Ribosome-binding factor A, here from Gammaproteobacteria, is a protein that helps the small ribosomal subunit mature.

Target sequence: MPKEFSRTERVGELIQRELSKLIQREIKDPRIGILTISEVRATKDLAYAKVYISMLAKDESEIVAAVKVLNNAAKFLRTQLAKTVKLRKVPELTFLFDKSVTEGPKLVGLIDKAIEQDKKFNEE

The site combines a helix, running roughly from the target's Val101 to Asp118, with strands and loops that include its Ile34, Thr36, Ser54 and Leu56. The binder is a 66-residue minibinder with two helices.

Starting binder: SIRLMRMYANRFKELLAEIAELKRKNSALKAQGKEGSAEYGRLAARAMEVWNMYHATLKSFKRRFQ

Folding the sequences together gives this model.
């Protein structure tokens, strides 16, 4: 893997792991349900990081509410994160709803279509 | 490559089905006021595992085919 991708990816993974622990420990808002951080995308200069959230929720409105709670706590969470990670610079955090759940069914549909088209031309 | 794509499609279907089941269990436990129970804790741990597997699978697929 290229060094730049590996380093940025590793920093994102470190933040993901540590931030998951911090949210569970520090955020006692009932709007925060069973959630996980699916991905952290940090900029190369580590100025900013997008934190994508997946949560077990009845509907999207619950996830939107949780994301708002986390963004209101972003400054506090960044401060706590700085105490646990050994980074020269800890990025500003922005929490986003992870819509990748909709990608899965779409990808399944695309794969099934590709398989069906292959059957038409090549029955192997 | 078609065999590999089918393996990914099956894996996505499997993980999405489990996520849907976990959502139902979460709603049931919340309705019963059991958010502090051992059962809720096990649900939380399983949900983290399944979401992690789902996102790893999606990332792997994207690296290979996109």
């Amino acid at each position: 893997m290229p060094k730049e991708f590996s380093r940025t990816e590793r920093v994102g993974e470190l933040i993901q792991r540590e931030l998951s622990k911090l949210i569970q420990r520090e955020i006692k808002d009932p709007r925060i349900g069973i959630l996980t951080i699916s991905e952290v995308r940090a900029t190369k200069d580590l100025a900013y990081a997008k934190v994508y959230i997946s949560m077990l929720a009845k509907d999207e409105s619950e996830i939107v509410a949780a994301v708002k709670v986390l963004n209101n706590a972003a400054k506090f969470l960044r401060t706590q994160l700085a105490k646990t990670v050994k980074l020269r610079k800890v990025p500003e955090l922005t929490f986003l709803f992870d819509k990748s759940v909709t990608e899965g069914p779409k990808l399944v549909g695309l794969i099934d279509k590709a398989i069906e088209q292959d059957k038409k031309f090549n029955e192997e | 490559s078609i065999r590999l794509m089918r393996m990914y499609a099956n894996r996505f279907k499997e993980l999405l089905a489990e996520i849907a089941e976990l959502k139902r269990k979460n709603s049931a436990l919340k309705a019963q006021g059991k958010e502090g129970s051992a059962e809720y804790g096990r649900l939380a741990a399983r949900a983290m595992e399944v979401w992690n597997m789902y996102h790893a699978t999606l990332k792997s697929f994207k690296r290979r085919f996109q």

All structures here, and all gains, losses and ties, are computed rather than measured. Each mutant is built on and compared with the incumbent, the best design so far.

## Mutant 1

How does K62P alter the binder's interaction with the target?

Result: The predicted interaction is about the same, and the starting design remains the incumbent. The binder's Lys62 forms a salt bridge with the target's Glu103, while proline makes no lasting contact. The bridge appears dispensable, and a helix-breaking proline may be tolerable this near the chain's end.

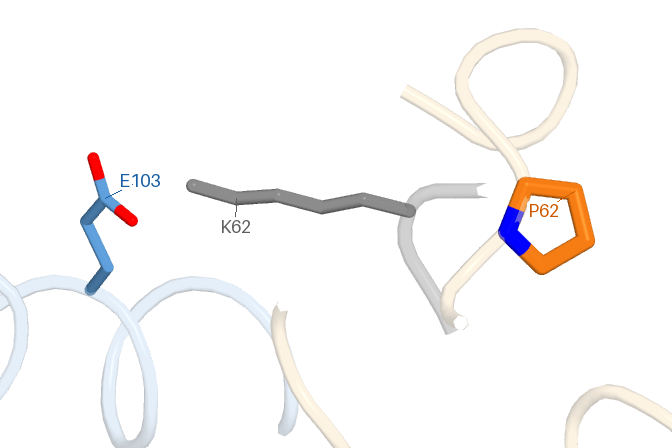
K62P beside the target's Glu103, with the old side chain gray, the new one orange and target residues blue. The close-ups each come from a single predicted structure, whose polar contacts are dashed; the text follows the consensus of the predictions, so the two can differ.

## Mutant 2

True or false: K13E/K23L/R63Y would cost the binder some binding.

Result: True; predicted binding falls sharply, and the incumbent stays. The mutant has no reliable docked structure. The binder's Lys13 lies against the target's Val108 and pairs with its Asp112, which glutamate would probably repel. Binder Lys23 only grazes the target and Arg63 has no stable contact, so charge reversal is a plausible, though unisolated, cause.

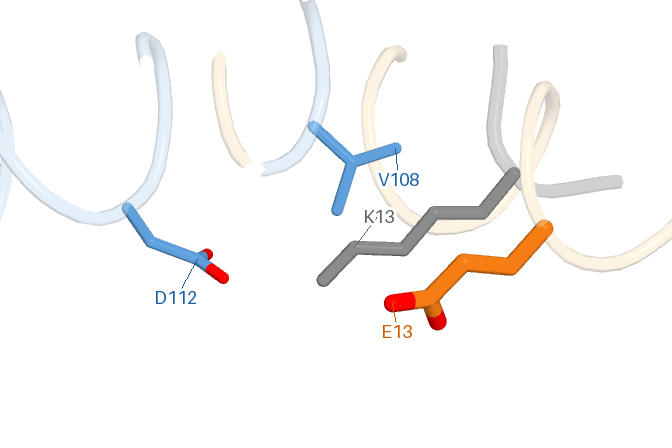
K13E with the target's Val108 and Asp112.

## Mutant 3

Would L22I/H55I bind less well than the incumbent?

Result: Yes, far less well by prediction, so it is dropped. No trustworthy complex emerges. In the incumbent, binder Leu22 rests on the target's Leu56, and binder His55 hydrogen-bonds to the target's Ser54, Asp98 and Ser100. Isoleucine cannot supply those bonds, although the altered shape at position 22 may also matter.

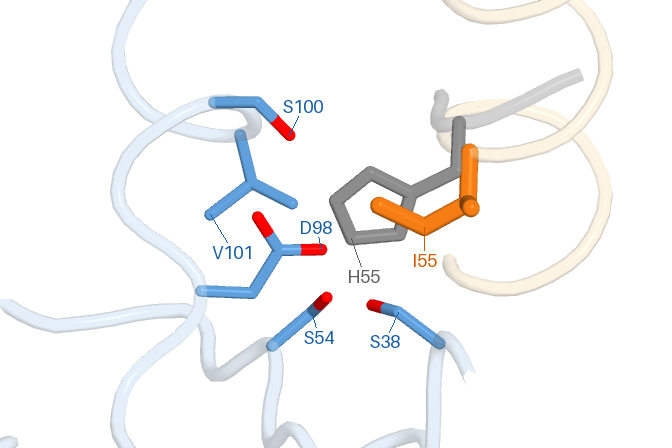
H55I among the target's Ser38, Ser54, Asp98, Ser100 and Val101.

## Mutant 4

What does Y8Q/R63Q do to the interaction?

Result: The modelled interaction is essentially unaltered, and the incumbent stands. Binder Tyr8 only brushes the target's Ile111, and neither Arg63 nor either new glutamine holds a contact. Both positions seem peripheral.

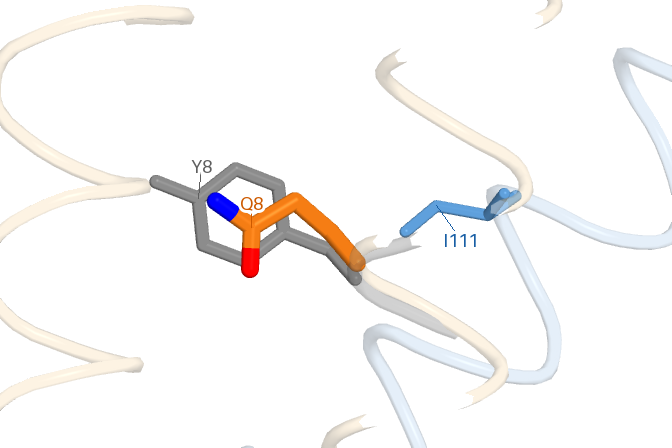
Y8Q near the target's Ile111.

## Mutant 5

True or false: L43F would weaken binding.

Result: True; the predicted loss is large, and the mutation is discarded. Binder Leu43 sits against the target's Ile34, but with phenylalanine the binder finds no dependable placement. Both side chains are hydrophobic, which suggests that the ring's size or shape is the problem.

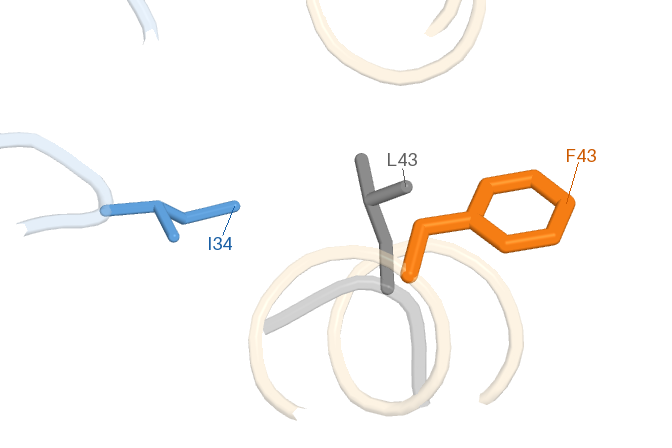
L43F near the target's Ile34, with the mutant laid onto the incumbent's pose.

## Mutant 6

Would K23N/Y40N bind less well than the incumbent?

Result: No, it is predicted to bind far better and becomes the incumbent. Binder Lys23 only skims the target's Leu56 and Ala57, whereas Asn23 hydrogen-bonds to the Ala57 backbone. A short amide is well suited to exposed loop backbone. Meanwhile, binder Asn40 gives up most of tyrosine's contact with the target's Ile34, and binder Asn26 loses its bond to the target's Leu56 backbone. The new bond may explain the gain, but neither mutation is tested alone.

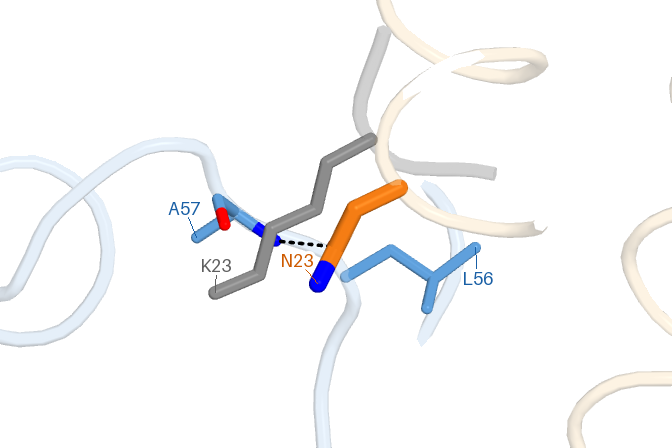
K23N beside the target's Leu56 and Ala57.

## Mutant 7

How does W51L change the interaction?

Result: The predicted interaction is diminished, so the incumbent is kept. Binder Trp51 spreads across the target's Ile34, Leu35, Thr36, Ser54, Met55 and Leu56, while leucine reaches only Met55. Binder Asn52 and His55 gain contacts with the target's Thr36 and Ser54, respectively, apparently too little to replace the ring in this setting.

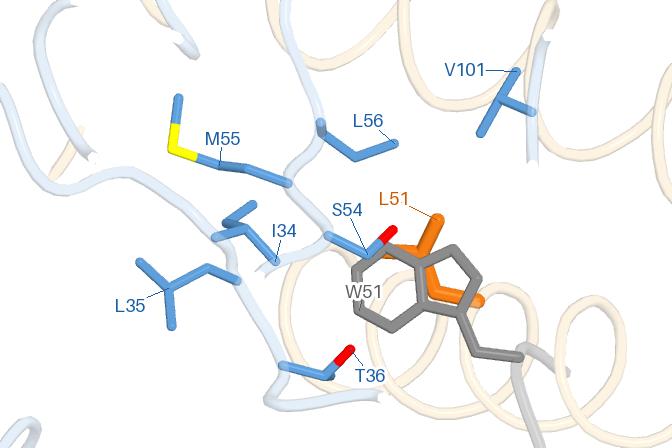
W51L facing the target's Ile34 to Thr36, Ser54 to Leu56, and Val101.

## Mutant 8

True or false: I19V/F61Y would give up some binding.

Result: True; modelled binding declines, and the pair is set aside. Binder Ile19 meets the target's Val101, but the shorter valine merely grazes its Leu56. Binder Trp51 also loses touch with the target's Met55 and Leu56. Binder Tyr61 keeps phenylalanine's contacts with the target's Leu107 and Ile111, so the lost packing may trace to position 19, though a hydroxyl on this greasy patch could also cost something.

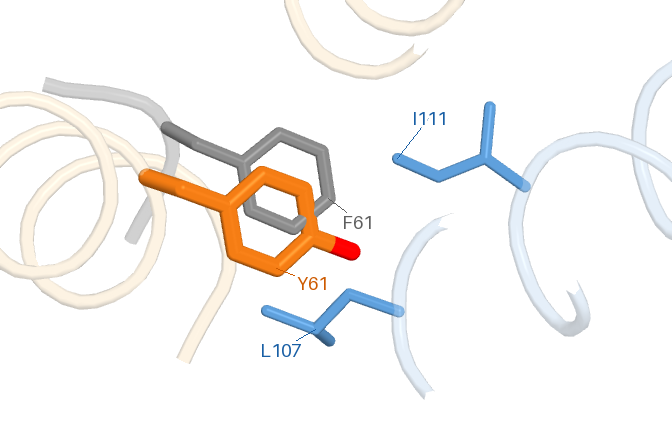
F61Y against the target's Leu107 and Ile111.

## Mutant 9

Would Y54T bind less well than the incumbent?

Result: Yes, it is expected to bind less well and is not kept. Binder Tyr54 covers the target's Ser100 and Val101 and hydrogen-bonds to the Ser100 backbone. Threonine also has a hydroxyl but makes no persistent contact, presumably because it lacks the reach.

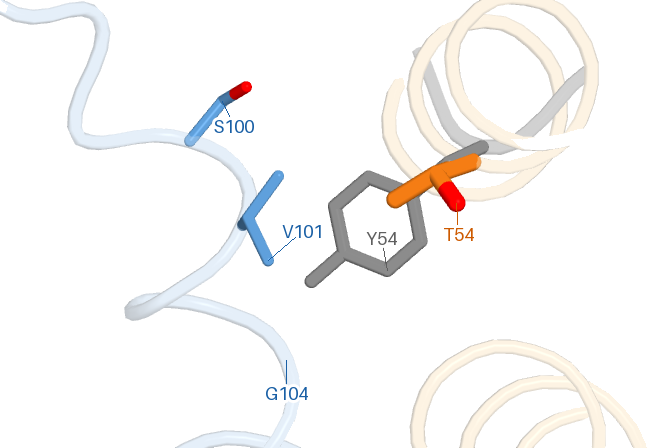
Y54T with the target's Ser100, Val101 and Gly104.

## Mutant 10

What effect does K13M/Y54W have on the interaction?

Result: The computed interaction is greatly diminished, and the incumbent holds. Binder Met13 still touches the target's Val108 but cannot form a salt bridge with its Asp112. Binder Trp54 lies on the target's Val101, Gly104 and Pro105, without tyrosine's bond to the Ser100 backbone. Hydrophobic contact seems a poor substitute for these polar links, whose separate costs are unknown.

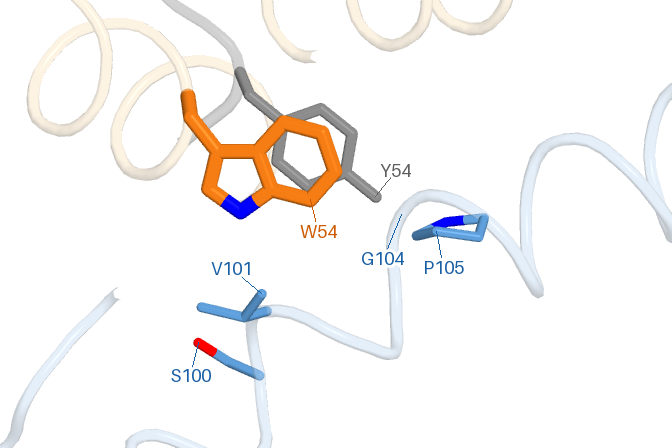
Y54W with the target's Ser100, Val101, Gly104 and Pro105.

## Mutant 11

True or false: A47L would reduce binding.

Result: True; predicted binding drops steeply, and alanine stays. Binder Ala47 nestles against the target's Leu56, while the leucine mutant yields no convincing complex. There is probably room for little more than a methyl group.

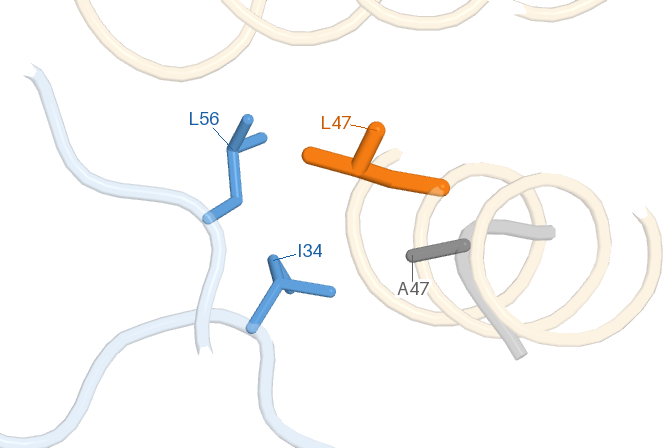
A47L near the target's Ile34 and Leu56.

## Mutant 12

Would I2L/A9V/L58F bind less well than the incumbent?

Result: Yes, much less well in the model, so none is kept. Binder Ile2 contacts the target's Ile115 and Asp118, whereas leucine scarcely reaches Ile115. Binder Val9 retains alanine's contact with the target's Ile111, and binder Phe58 presses on the target's Ser100, which Leu58 only brushes. Crowding is possible, but these modest contact changes do not explain so large a loss.

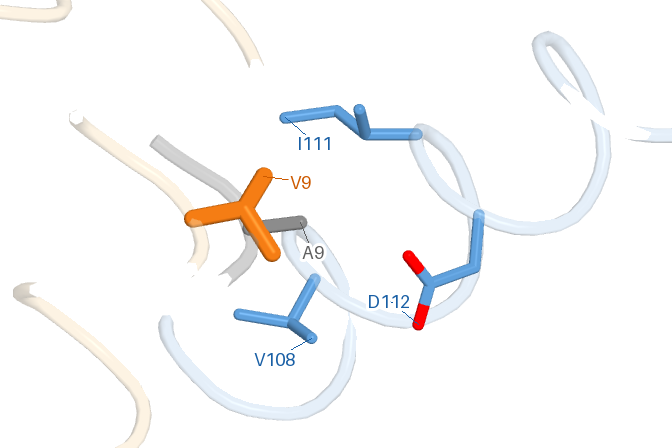
A9V facing the target's Val108, Ile111 and Asp112.

## Mutant 13

How does N26F/Y54I affect the interaction?

Result: The predicted interaction is much weaker, leaving the incumbent in place. No binding arrangement is modelled with confidence. Binder Asn26 ordinarily lies against the target's Leu56, where a ring adds bulk. Isoleucine cannot make binder Tyr54's bond to the target's Ser100 backbone, a likely contributor given the Y54T result.

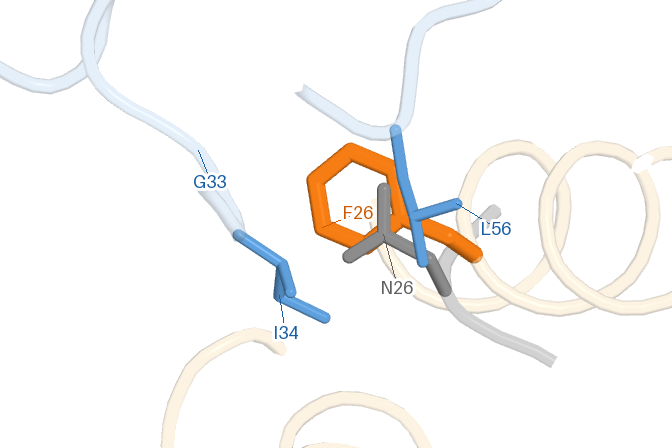
N26F near the target's Gly33, Ile34 and Leu56.

## Mutant 14

True or false: K13F/N26W/A44K would cost some binding.

Result: True; computed binding is lower, and the mutant is dropped. Binder Phe13 loses the salt bridge to the target's Asp112 and hardly meets its Val108. Binder Trp26 keeps contact with the target's Leu56 and adds Ile34, which binder Lys44 touches just as alanine does. A large ring can therefore be accommodated at position 26, and the missing bridge is one possible cause of the loss.

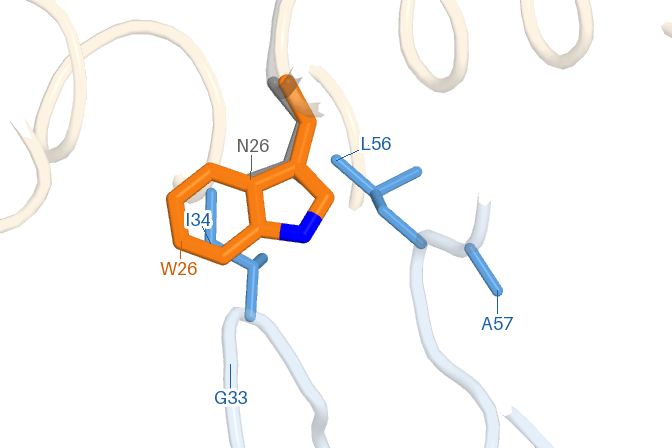
N26W with the target's Gly33, Ile34, Leu56 and Ala57.

## Mutant 15

Would K13R bind less well than the incumbent?

Result: No, it is predicted to bind better and becomes the incumbent, retaining K23N/Y40N. Like lysine, binder Arg13 rests on the target's Val108 and pairs with its Asp112, so the contacts alone do not explain the gain. Arginine's broad guanidinium group may engage the carboxylate more favorably.

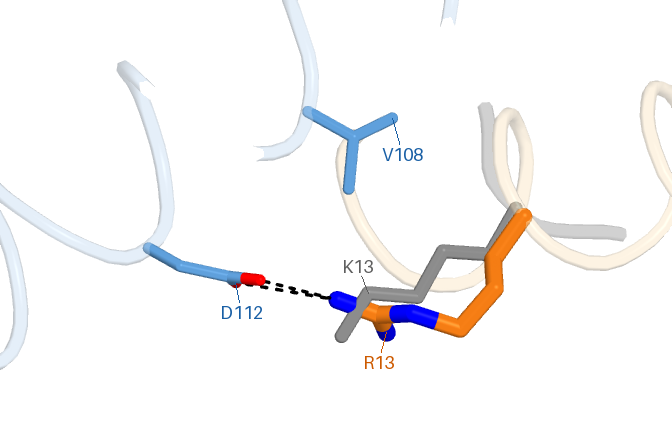
K13R with the target's Val108 and Asp112.

## Mutant 16

How does R6V/F12Q alter the interaction?

Result: The modelled interaction is severely diminished, and the incumbent remains. Binder Val6 keeps arginine's contact with the target's Ile115. Binder Phe12 spans the target's Leu107, Val108 and Ile111, but glutamine touches only Val108. The binder shifts: its Ile2 and Met5 leave the target's Ile115, and its Leu16 leaves the target's Val101. New polar links from binder Tyr54, His55 and Lys62 do not compensate, suggesting that hydrophobic cover of the target helix matters more.

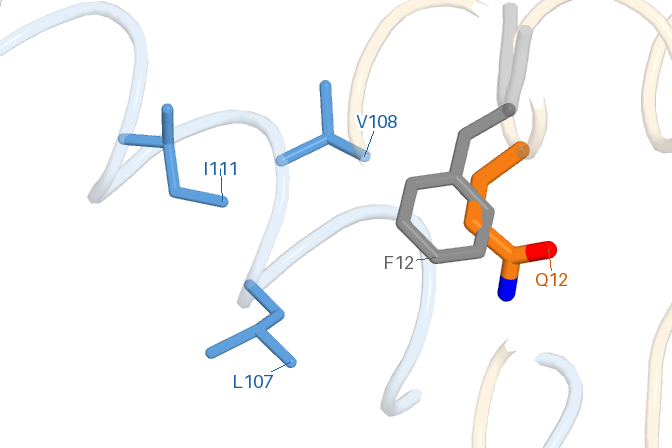
F12Q against the target's Leu107, Val108 and Ile111.

## Mutant 17

True or false: R13E/L16K would sacrifice some binding.

Result: True; much of the predicted binding goes, and the pair is discarded. Binder Glu13 still touches the target's Val108 but loses the bridge to Asp112. Binder Leu16 covers the target's Val101, Gly104 and Pro105, while lysine only skims Pro105. Binder Met5 and Phe12 also shed contacts with this helix, although Tyr54 and Lys62 gain polar ones. Both new charges look ill placed, one near an acid and one over a nonpolar surface.

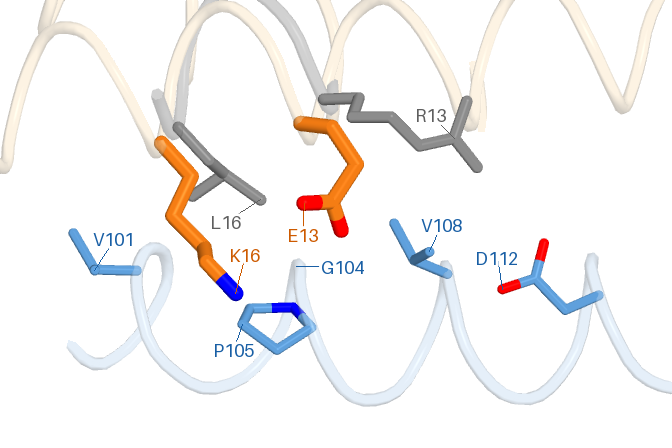
R13E/L16K along the target's Val101, Gly104, Pro105, Val108 and Asp112.

## Mutant 18

Would M5L/M48I/W51L bind less well than the incumbent?

Result: No, it is predicted to bind better and becomes the incumbent. Binder Leu5 adds the target's Ile111 to methionine's contact with Ile115. Binder position 48 moves from the target's Thr36 to Ile34, and binder Leu51 keeps only Thr36 and Met55 of tryptophan's broad footprint.

Binder Asn52 and His55 gain hydrogen bonds to the target's Thr36 and Ser54, respectively, and binder Asn23 settles onto the target's Ala57. Binder Leu43 loses its contacts, and binder Lys30 loses a salt bridge to the target's Glu62. Since W51L alone is unfavorable in mutant 7, its effect probably depends on the surrounding residues, and no single mutation can be credited.

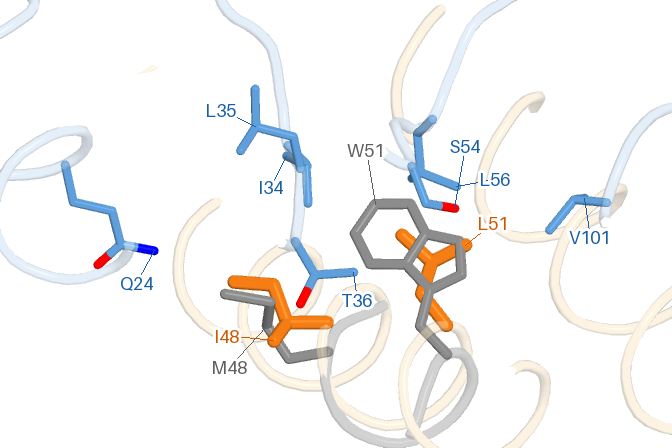
M48I/W51L near the target's Ile34, Leu35, Thr36, Ser54 and Leu56.

## What the target wants

Mutant 18 is the best design overall, carrying M5L/K13R/K23N/Y40N/M48I/W51L. Its interface is modelled with confidence, and it is predicted to bind far better than the start.

Final binder: SIRLLRMYANRFRELLAEIAELNRKNSALKAQGKEGSAENGRLAARAIEVLNMYHATLKSFKRRFQ

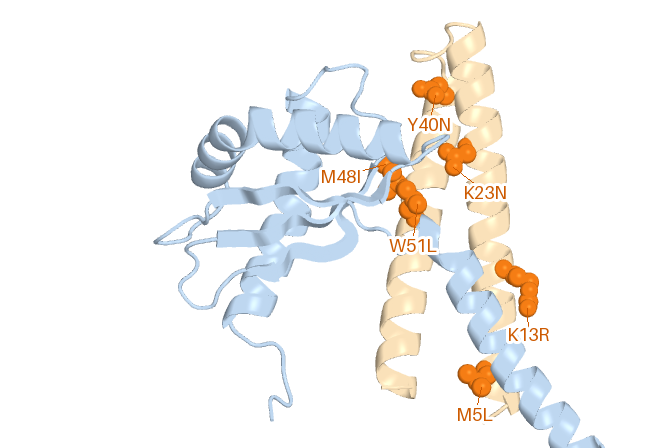
The final complex, with the target pale blue, the binder pale orange and side chains that differ from the start as orange spheres.

Along the target helix, the predictions favor hydrophobic cover from binder Ile2, Leu5, Ala9, Phe12, Leu16, Ile19 and Phe61. They also favor a positive charge at binder position 13, preferably arginine, opposite the target's Asp112.

Across the target's strands and loops, they favor well-placed hydrogen bonds: binder Asn23 to the Ala57 backbone, Asn52 to Thr36, Tyr54 to the Ser100 backbone, and His55 to Ser54 and Ser100. Beside the target's Ile34 and Leu56, binder Ala44, Ala47 and Ile48 supply compact nonpolar packing. Binder position 51 takes tryptophan or, with suitable accompanying mutations, leucine, while positions 8, 62 and 63 seem tolerant.

The predictions argue against enlarging binder position 43 or 47 and against replacing Tyr54. On the less direct evidence of combined mutations, they also disfavor removing the positive charge at 13, putting polar side chains at 12 or 16, and giving up His55.